Biochemist: This site on a DUF1896 domain-containing protein mixes greasy helical side chains with glutamates and arginines. How can a nanobody cover the former without stranding the charges away from water?

The target is: MKSTEKKELSHFRLKLETYLNEHFPEMSGNNPFITARSDEALTAYCDAVAQGFSHPEAESMASEVLYQGLHFSRYDTLVSVLEREFEQELPSPLPERLAPILLKNKAIQSVFAKYDLTDDFEASPEYEHLYTELTGTIVLLIESNHLPTIGGGNDTV

The starting nanobody is: EVQLVESGGGLVQPGRSLTLSCAASGFTFSSSFMGWYRQAPGKQRELVAAIRRRTAFYADSVKGRFTISRDNAKNSIYLQMNSLRPEDTALYYCAKIDFSPSLDLVLTLKKYWGQGTQVTVSS

Backbone model:
Amino acid sequence: MKSTEKKELSHFRLKLETYLNEHFPEMSGNNPFITARSDEALTAYCDAVAQGFSHPEAESMASEVLYQGLHFSRYDTLVSVLEREFEQELPSPLPERLAPILLKNKAIQSVFAKYDLTDDFEASPEYEHLYTELTGTIVLLIESNHLPTIGGGNDTV
Amino acid sequence: EVQLVESGGGLVQPGRSLTLSCAASGFTFSSSFMGWYRQAPGKQRELVAAIRRRTAFYADSVKGRFTISRDNAKNSIYLQMNSLRPEDTALYYCAKIDFSPSLDLVLTLKKYWGQGTQVTVSS
Repeated sequence: MKSTEKKELSHFRLKLETYLNEHFPEMSGNNPFITARSDEALTAYCDAVAQGFSHPEAESMASEVLYQGLHFSRYDTLVSVLEREFEQELPSPLPERLAPILLKNKAIQSVFAKYDLTDDFEASPEYEHLYTELTGTIVLLIESNHLPTIGGGNDTV
Repeated sequence: EVQLVESGGGLVQPGRSLTLSCAASGFTFSSSFMGWYRQAPGKQRELVAAIRRRTAFYADSVKGRFTISRDNAKNSIYLQMNSLRPEDTALYYCAKIDFSPSLDLVLTLKKYWGQGTQVTVSS
């Protein structure tokens, strides 16, 4: 691997890792995925340069590959629900701390599984149905002692 | 002091409709979590529907049949119950639902109840 390609691979890997830590924390330790996707982005970059595109154009084309399928975030959606619907109860940074726990919860996973979470899902009418169902599922989890500490409560999910 | 007064219960035949009302006072209504619970004989009280601002949630057993709504000008919530079934027979309670905030991701519920209104679905 050429020295220039090593620099560009490190660049795409760092961008992807930063993006996953912010928007897909459930994937941040998935090294096989990160490696494969970073290599695909590097290939797209190098192919664009070989075709005569400018470096900014090649970067843009590589970024499209790098982030494909990563434009809808379940984590960001849960944070948004918690921030907006539980605004008075969950001041920052509690939404960001609770959302990773909810991502692992089977009832929450089942809600997400009902929908095809494509890159354009947030613009679809189905988004409001998902948002409402997530809100209600969180309320029900609190009612059934499946989150930390409801009076007489048992284990968290 | 939180006060919740339910009304609109009664005896109805299966398949018919009924609207419950709850008048609230003693707190800031417009931002509160409000809900309807029900308790059938020998069972625990269960959440039927809840609403905060414009977002409503429903128990699976009533989705598509029941609608919760809110009127901030009248400090009231309503439960429109359609296609009633005998298993909907219960004492229905209006509730104010408070969540205690916590720095440790610990949420607790405090609920304030009305007296309840009886709904009986029978031939």

Structural biologist: The structures and binding effects discussed here are all computed, and none is measured. Numbering runs sequentially along each chain, with no antibody scheme.

Biochemist: What happens with L105G and K111Y, both in the nanobody's CDR3?

Structural biologist: Together they are predicted to diminish binding, so the start remains the running best. Neither design docks reliably, which leaves no contacts to explain the result.

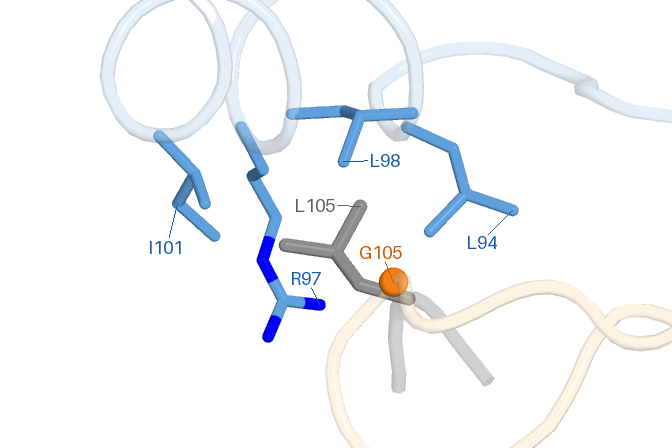
The binder's L105G is shown with the old residue in gray, the new one in orange, and target L94, R97, L98 and I101 in blue. Dashes in these pictures mark polar contacts in a single prediction; the text follows the consensus of the predictions, so the two can differ.

Biochemist: And R53K in CDR2 with P101D in CDR3?

Structural biologist: This pair is also predicted to diminish binding, and the start stays. The nanobody's placement is again too uncertain to say why.

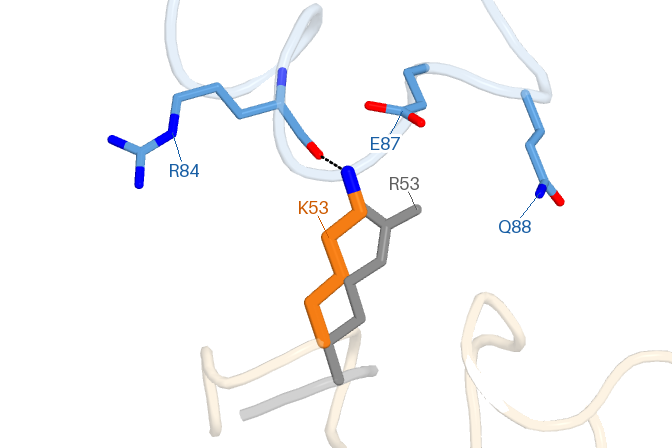
The binder's R53K is shown with target R84, E87 and Q88.

Biochemist: What about R52H in CDR2 with L107F in CDR3?

Structural biologist: They are predicted to boost binding, and both are carried forward. The nanobody now takes a defined position. Its H52 hydrogen-bonds to the target's E85 backbone and to E89, and rests against F86, E89 and V139. Its F107 lies against target L147. A compact polar ring may suit that mixed patch better than a long arginine, though neither mutation can be credited alone.

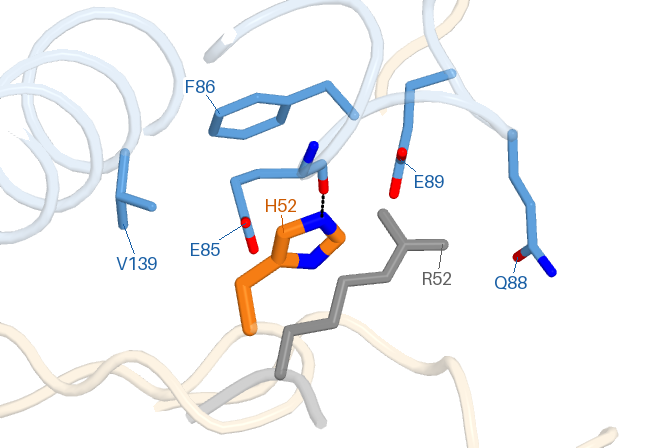
The binder's R52H is shown with target E85, F86, Q88, E89 and V139.

Biochemist: How do F33K in CDR1 and L103D in CDR3 fare?

Structural biologist: Predicted binding is greatly diminished, so both are dropped. In the running best, binder F33 sits against target V139 and I142, and binder L103 makes a backbone hydrogen bond to target R97. The variant no longer docks reliably. Burying charges near nonpolar surface is probably costly, but either mutation could be responsible.

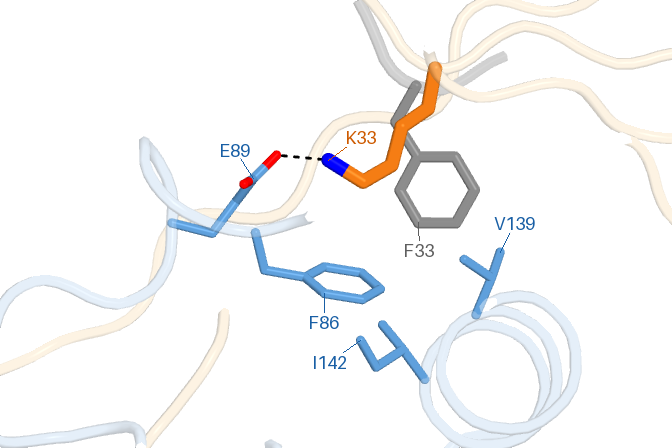
The binder's F33K is shown with target F86, E89, V139 and I142.

Biochemist: What does P101A do in CDR3?

Structural biologist: It is predicted to boost binding and joins the running best. Proline presses against target E89, L90 and L94, which alanine only grazes. Meanwhile binder F99 gains contact with target F86, and binder L103 with target P93, although binder F33 loses target I142. Removing proline's rigid ring may let neighboring loop residues settle better.

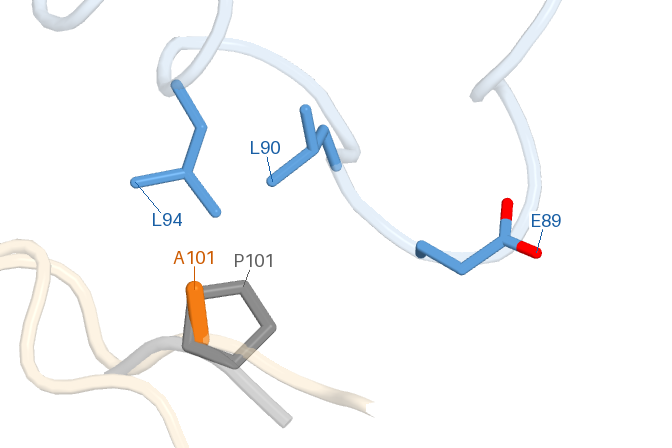
The binder's P101A is shown with target E89, L90 and L94.

Biochemist: And D104V, further along that loop?

Structural biologist: Predicted binding is about the same, so aspartate stays. It shares a backbone-to-backbone hydrogen bond with target I150, whereas valine has no lasting contact. The binder's F99 and L103 also lose their new contacts, while its F33 regains target I142. These shifts may be minor or may offset each other.

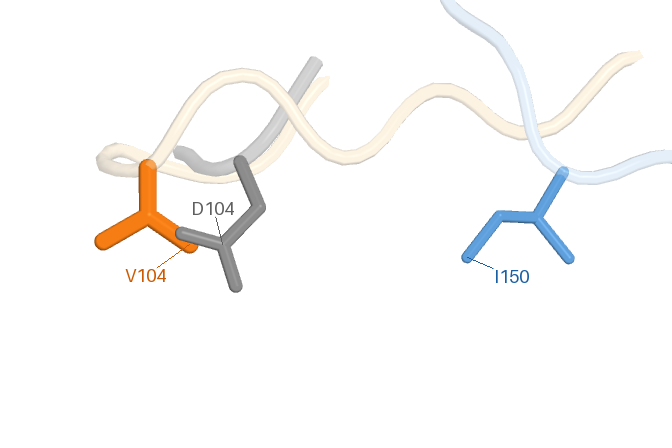
The binder's D104V is shown with target I150.

Biochemist: What of H52Y in CDR2 with I97H in CDR3?

Structural biologist: That variant is predicted to diminish binding sharply and is set aside. The contacts hardly explain it. Y52 keeps histidine's partners and adds packing and a hydrogen bond with target E89, while either residue at binder position 97 merely brushes target E143. Elsewhere, binder F99 loses target F86, and binder L109 gains target I142. The two mutations' effects cannot be separated.

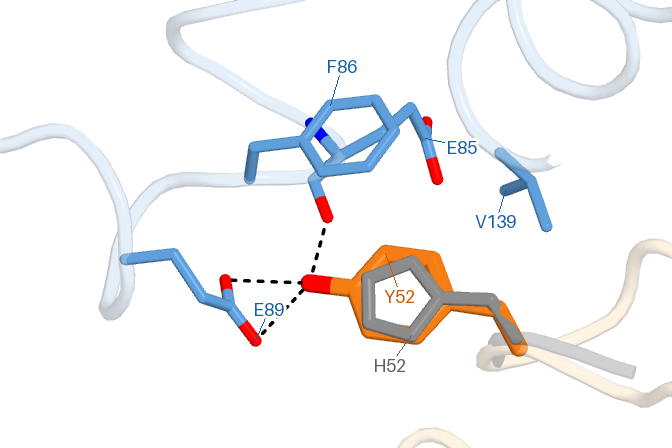
The binder's H52Y is shown with target E85, F86, E89 and V139.

Biochemist: How about S31T in CDR1?

Structural biologist: It leaves predicted binding essentially unchanged and is not kept. Serine hydrogen-bonds to target Q88, whereas threonine only skims target E89. That bond seems to be worth little, perhaps because water can replace it.

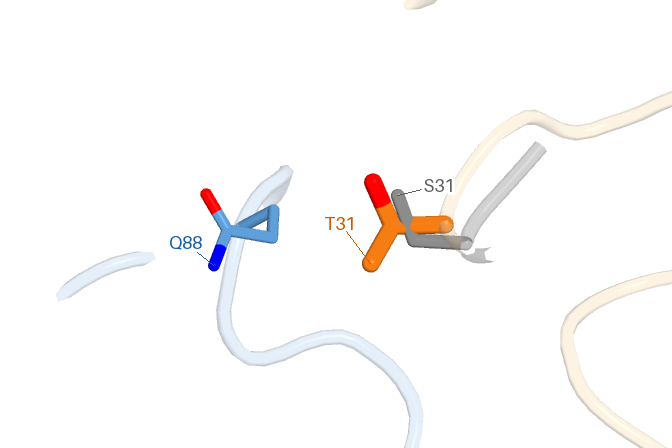
The binder's S31T is shown with target Q88.

Biochemist: What comes of D104L?

Structural biologist: No real change in binding is predicted, and the running best stands. The backbone bond to target I150 gives way to glancing contact with target R97 and I150, so leucine probably buries too little surface to help.

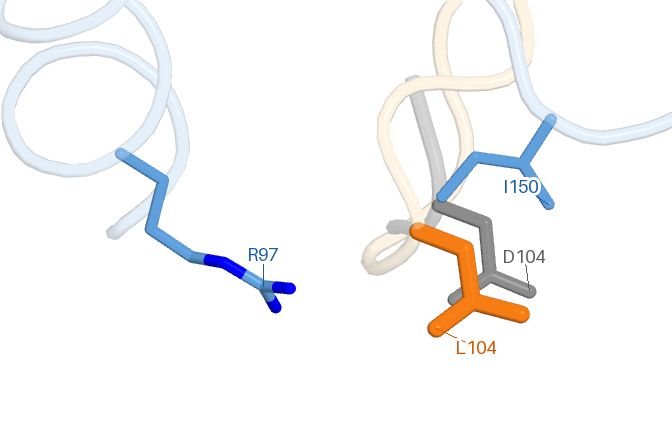
The binder's D104L is shown with target R97 and I150.

Biochemist: And L103M next door?

Structural biologist: Predicted binding holds level, so leucine remains. Methionine preserves the packing against target P93 and the backbone hydrogen bond to R97, and also reaches target L94. The cost of ordering a more flexible side chain may cancel that gain.

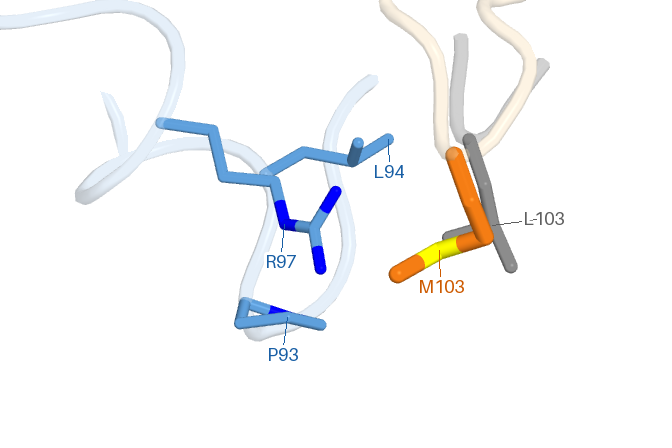
The binder's L103M is shown with target P93, L94 and R97.

Biochemist: What does F33T do in CDR1?

Structural biologist: A boost in binding is predicted, making this the running best. Phenylalanine leans on target V139, while threonine has only faint contact with V139 and E89, and binder F99 loses target L90. Those losses do not explain the gain. Possibly a small, neutral side chain fits more easily beside the target's glutamate.

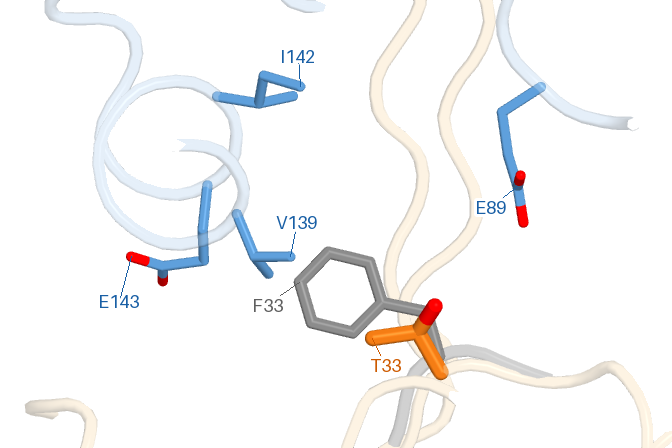
The binder's F33T is shown with target E89, V139, I142 and E143.

Biochemist: And R53E in CDR2?

Structural biologist: It is predicted to diminish binding severely, so arginine stays. Arginine lies along target E85 and hydrogen-bonds to its backbone, whereas glutamate scarcely reaches it. Besides losing that bond, the reversed charge is likely repelled by this acidic stretch.

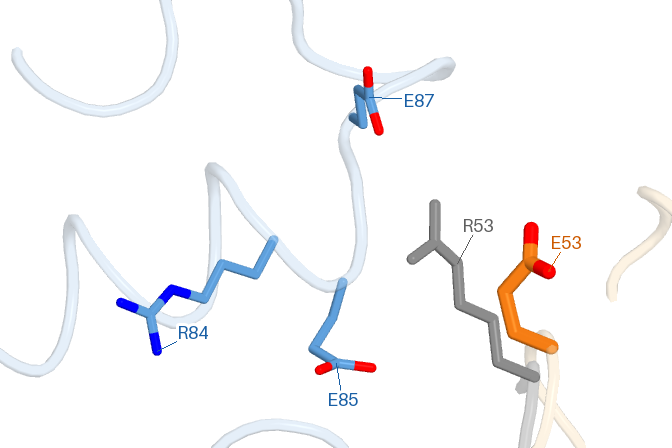
The binder's R53E is shown with target R84, E85 and E87.

Biochemist: How does I97L in CDR3 compare?

Structural biologist: Binding is predicted to be much the same, and isoleucine is retained. Leucine fits more closely against target E143, and binder S31 picks up a hydrogen bond to target Q88, but neither appears to add much.

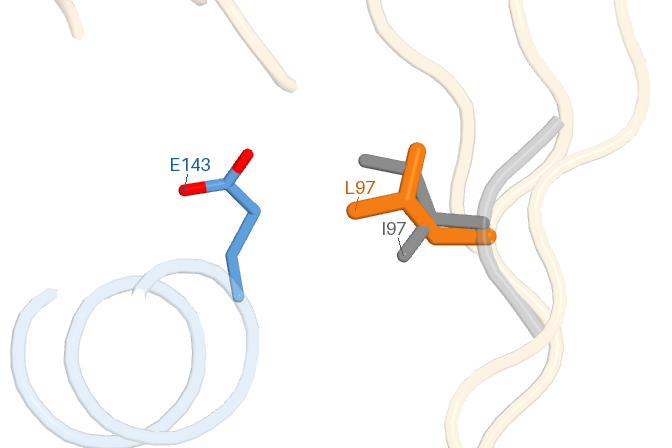
The binder's I97L is shown with target E143.

Biochemist: What about D104Y?

Structural biologist: Predicted binding hardly moves, and the mutation is not kept. In this background neither aspartate nor tyrosine holds a persistent contact with the target, which suggests the side chain mostly faces solvent.

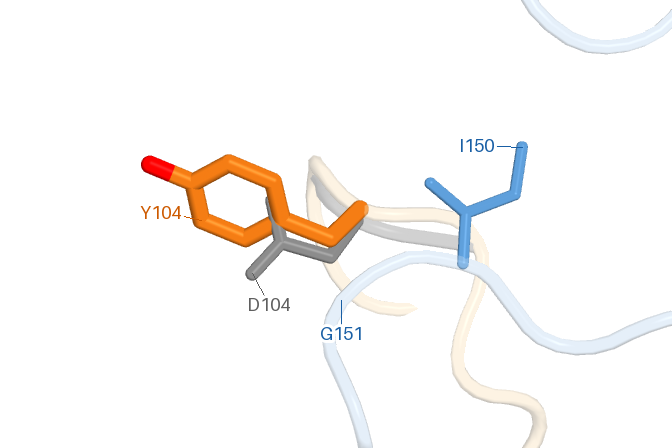
The binder's D104Y is shown with target I150 and G151.

Biochemist: And S100K with L109Y, both in CDR3?

Structural biologist: The pair is predicted to diminish binding, so the running best stands. Lysine loses serine's light contact with target E89, and tyrosine meets target I142 and N145 in place of leucine's partner, E143. Binder F107 trades target L90 and I142 for T149, and binder L103 leaves target P93. The loop's hydrophobic packing seems disturbed, though by which mutation is unclear.

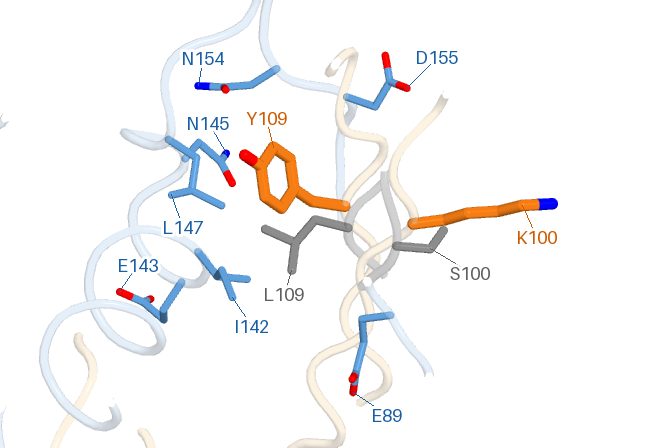
The binder's L109Y and S100K are shown with target residues including E89, I142, E143, N145 and L147.

Biochemist: Which design ranks highest overall?

Structural biologist: The one carrying F33T, R52H, P101A and L107F, which together are predicted to boost binding greatly over the start. Confidence in its modelled interface is moderate.

Its sequence is: EVQLVESGGGLVQPGRSLTLSCAASGFTFSSSTMGWYRQAPGKQRELVAAIHRRTAFYADSVKGRFTISRDNAKNSIYLQMNSLRPEDTALYYCAKIDFSASLDLVFTLKKYWGQGTQVTVSS

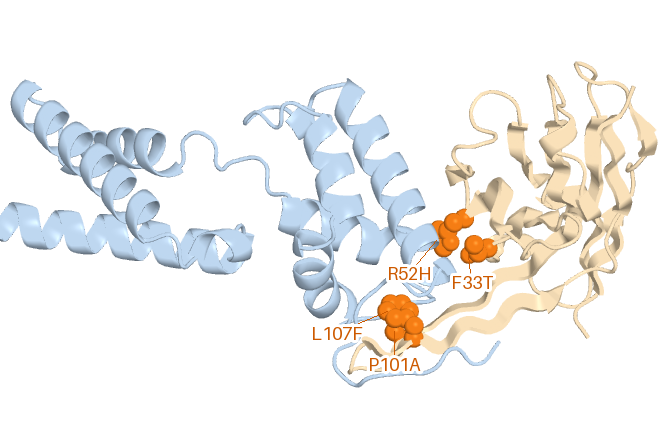
The whole final complex is shown with the target in pale blue, the binder in pale orange, and side chains that differ from the start as orange spheres.

Biochemist: So what does this target want from a binder?

Structural biologist: The predictions favor a CDR3 with large hydrophobic side chains. Binder F99 covers target F86, E89 and I142; binder L103 meets target P93; binder L105 lies against target R97, L98 and I101; and binder F107 spans target L90, L98, I142 and L147. From CDR2, F57 covers target G136, V139 and L140.

They also favor hydrogen-bond donors and positive charge near the glutamates. The binder's H52 and R53 bond to the target's E85 backbone, while target E143 takes a hydrogen bond from framework Y37 and a salt bridge from binder K111. Many of these roles rest on modelled contacts rather than isolated mutations.

Small, neutral residues are preferred at binder positions 33 and 101, while 104 tolerates varied side chains without benefit. The clearest thing to avoid is negative charge at 53. The predictions also disfavor, as pairs, new charges at 33 and 103, H52Y with I97H, L105G with K111Y, R53K with P101D, and S100K with L109Y. Extra contact alone does not reliably boost predicted binding.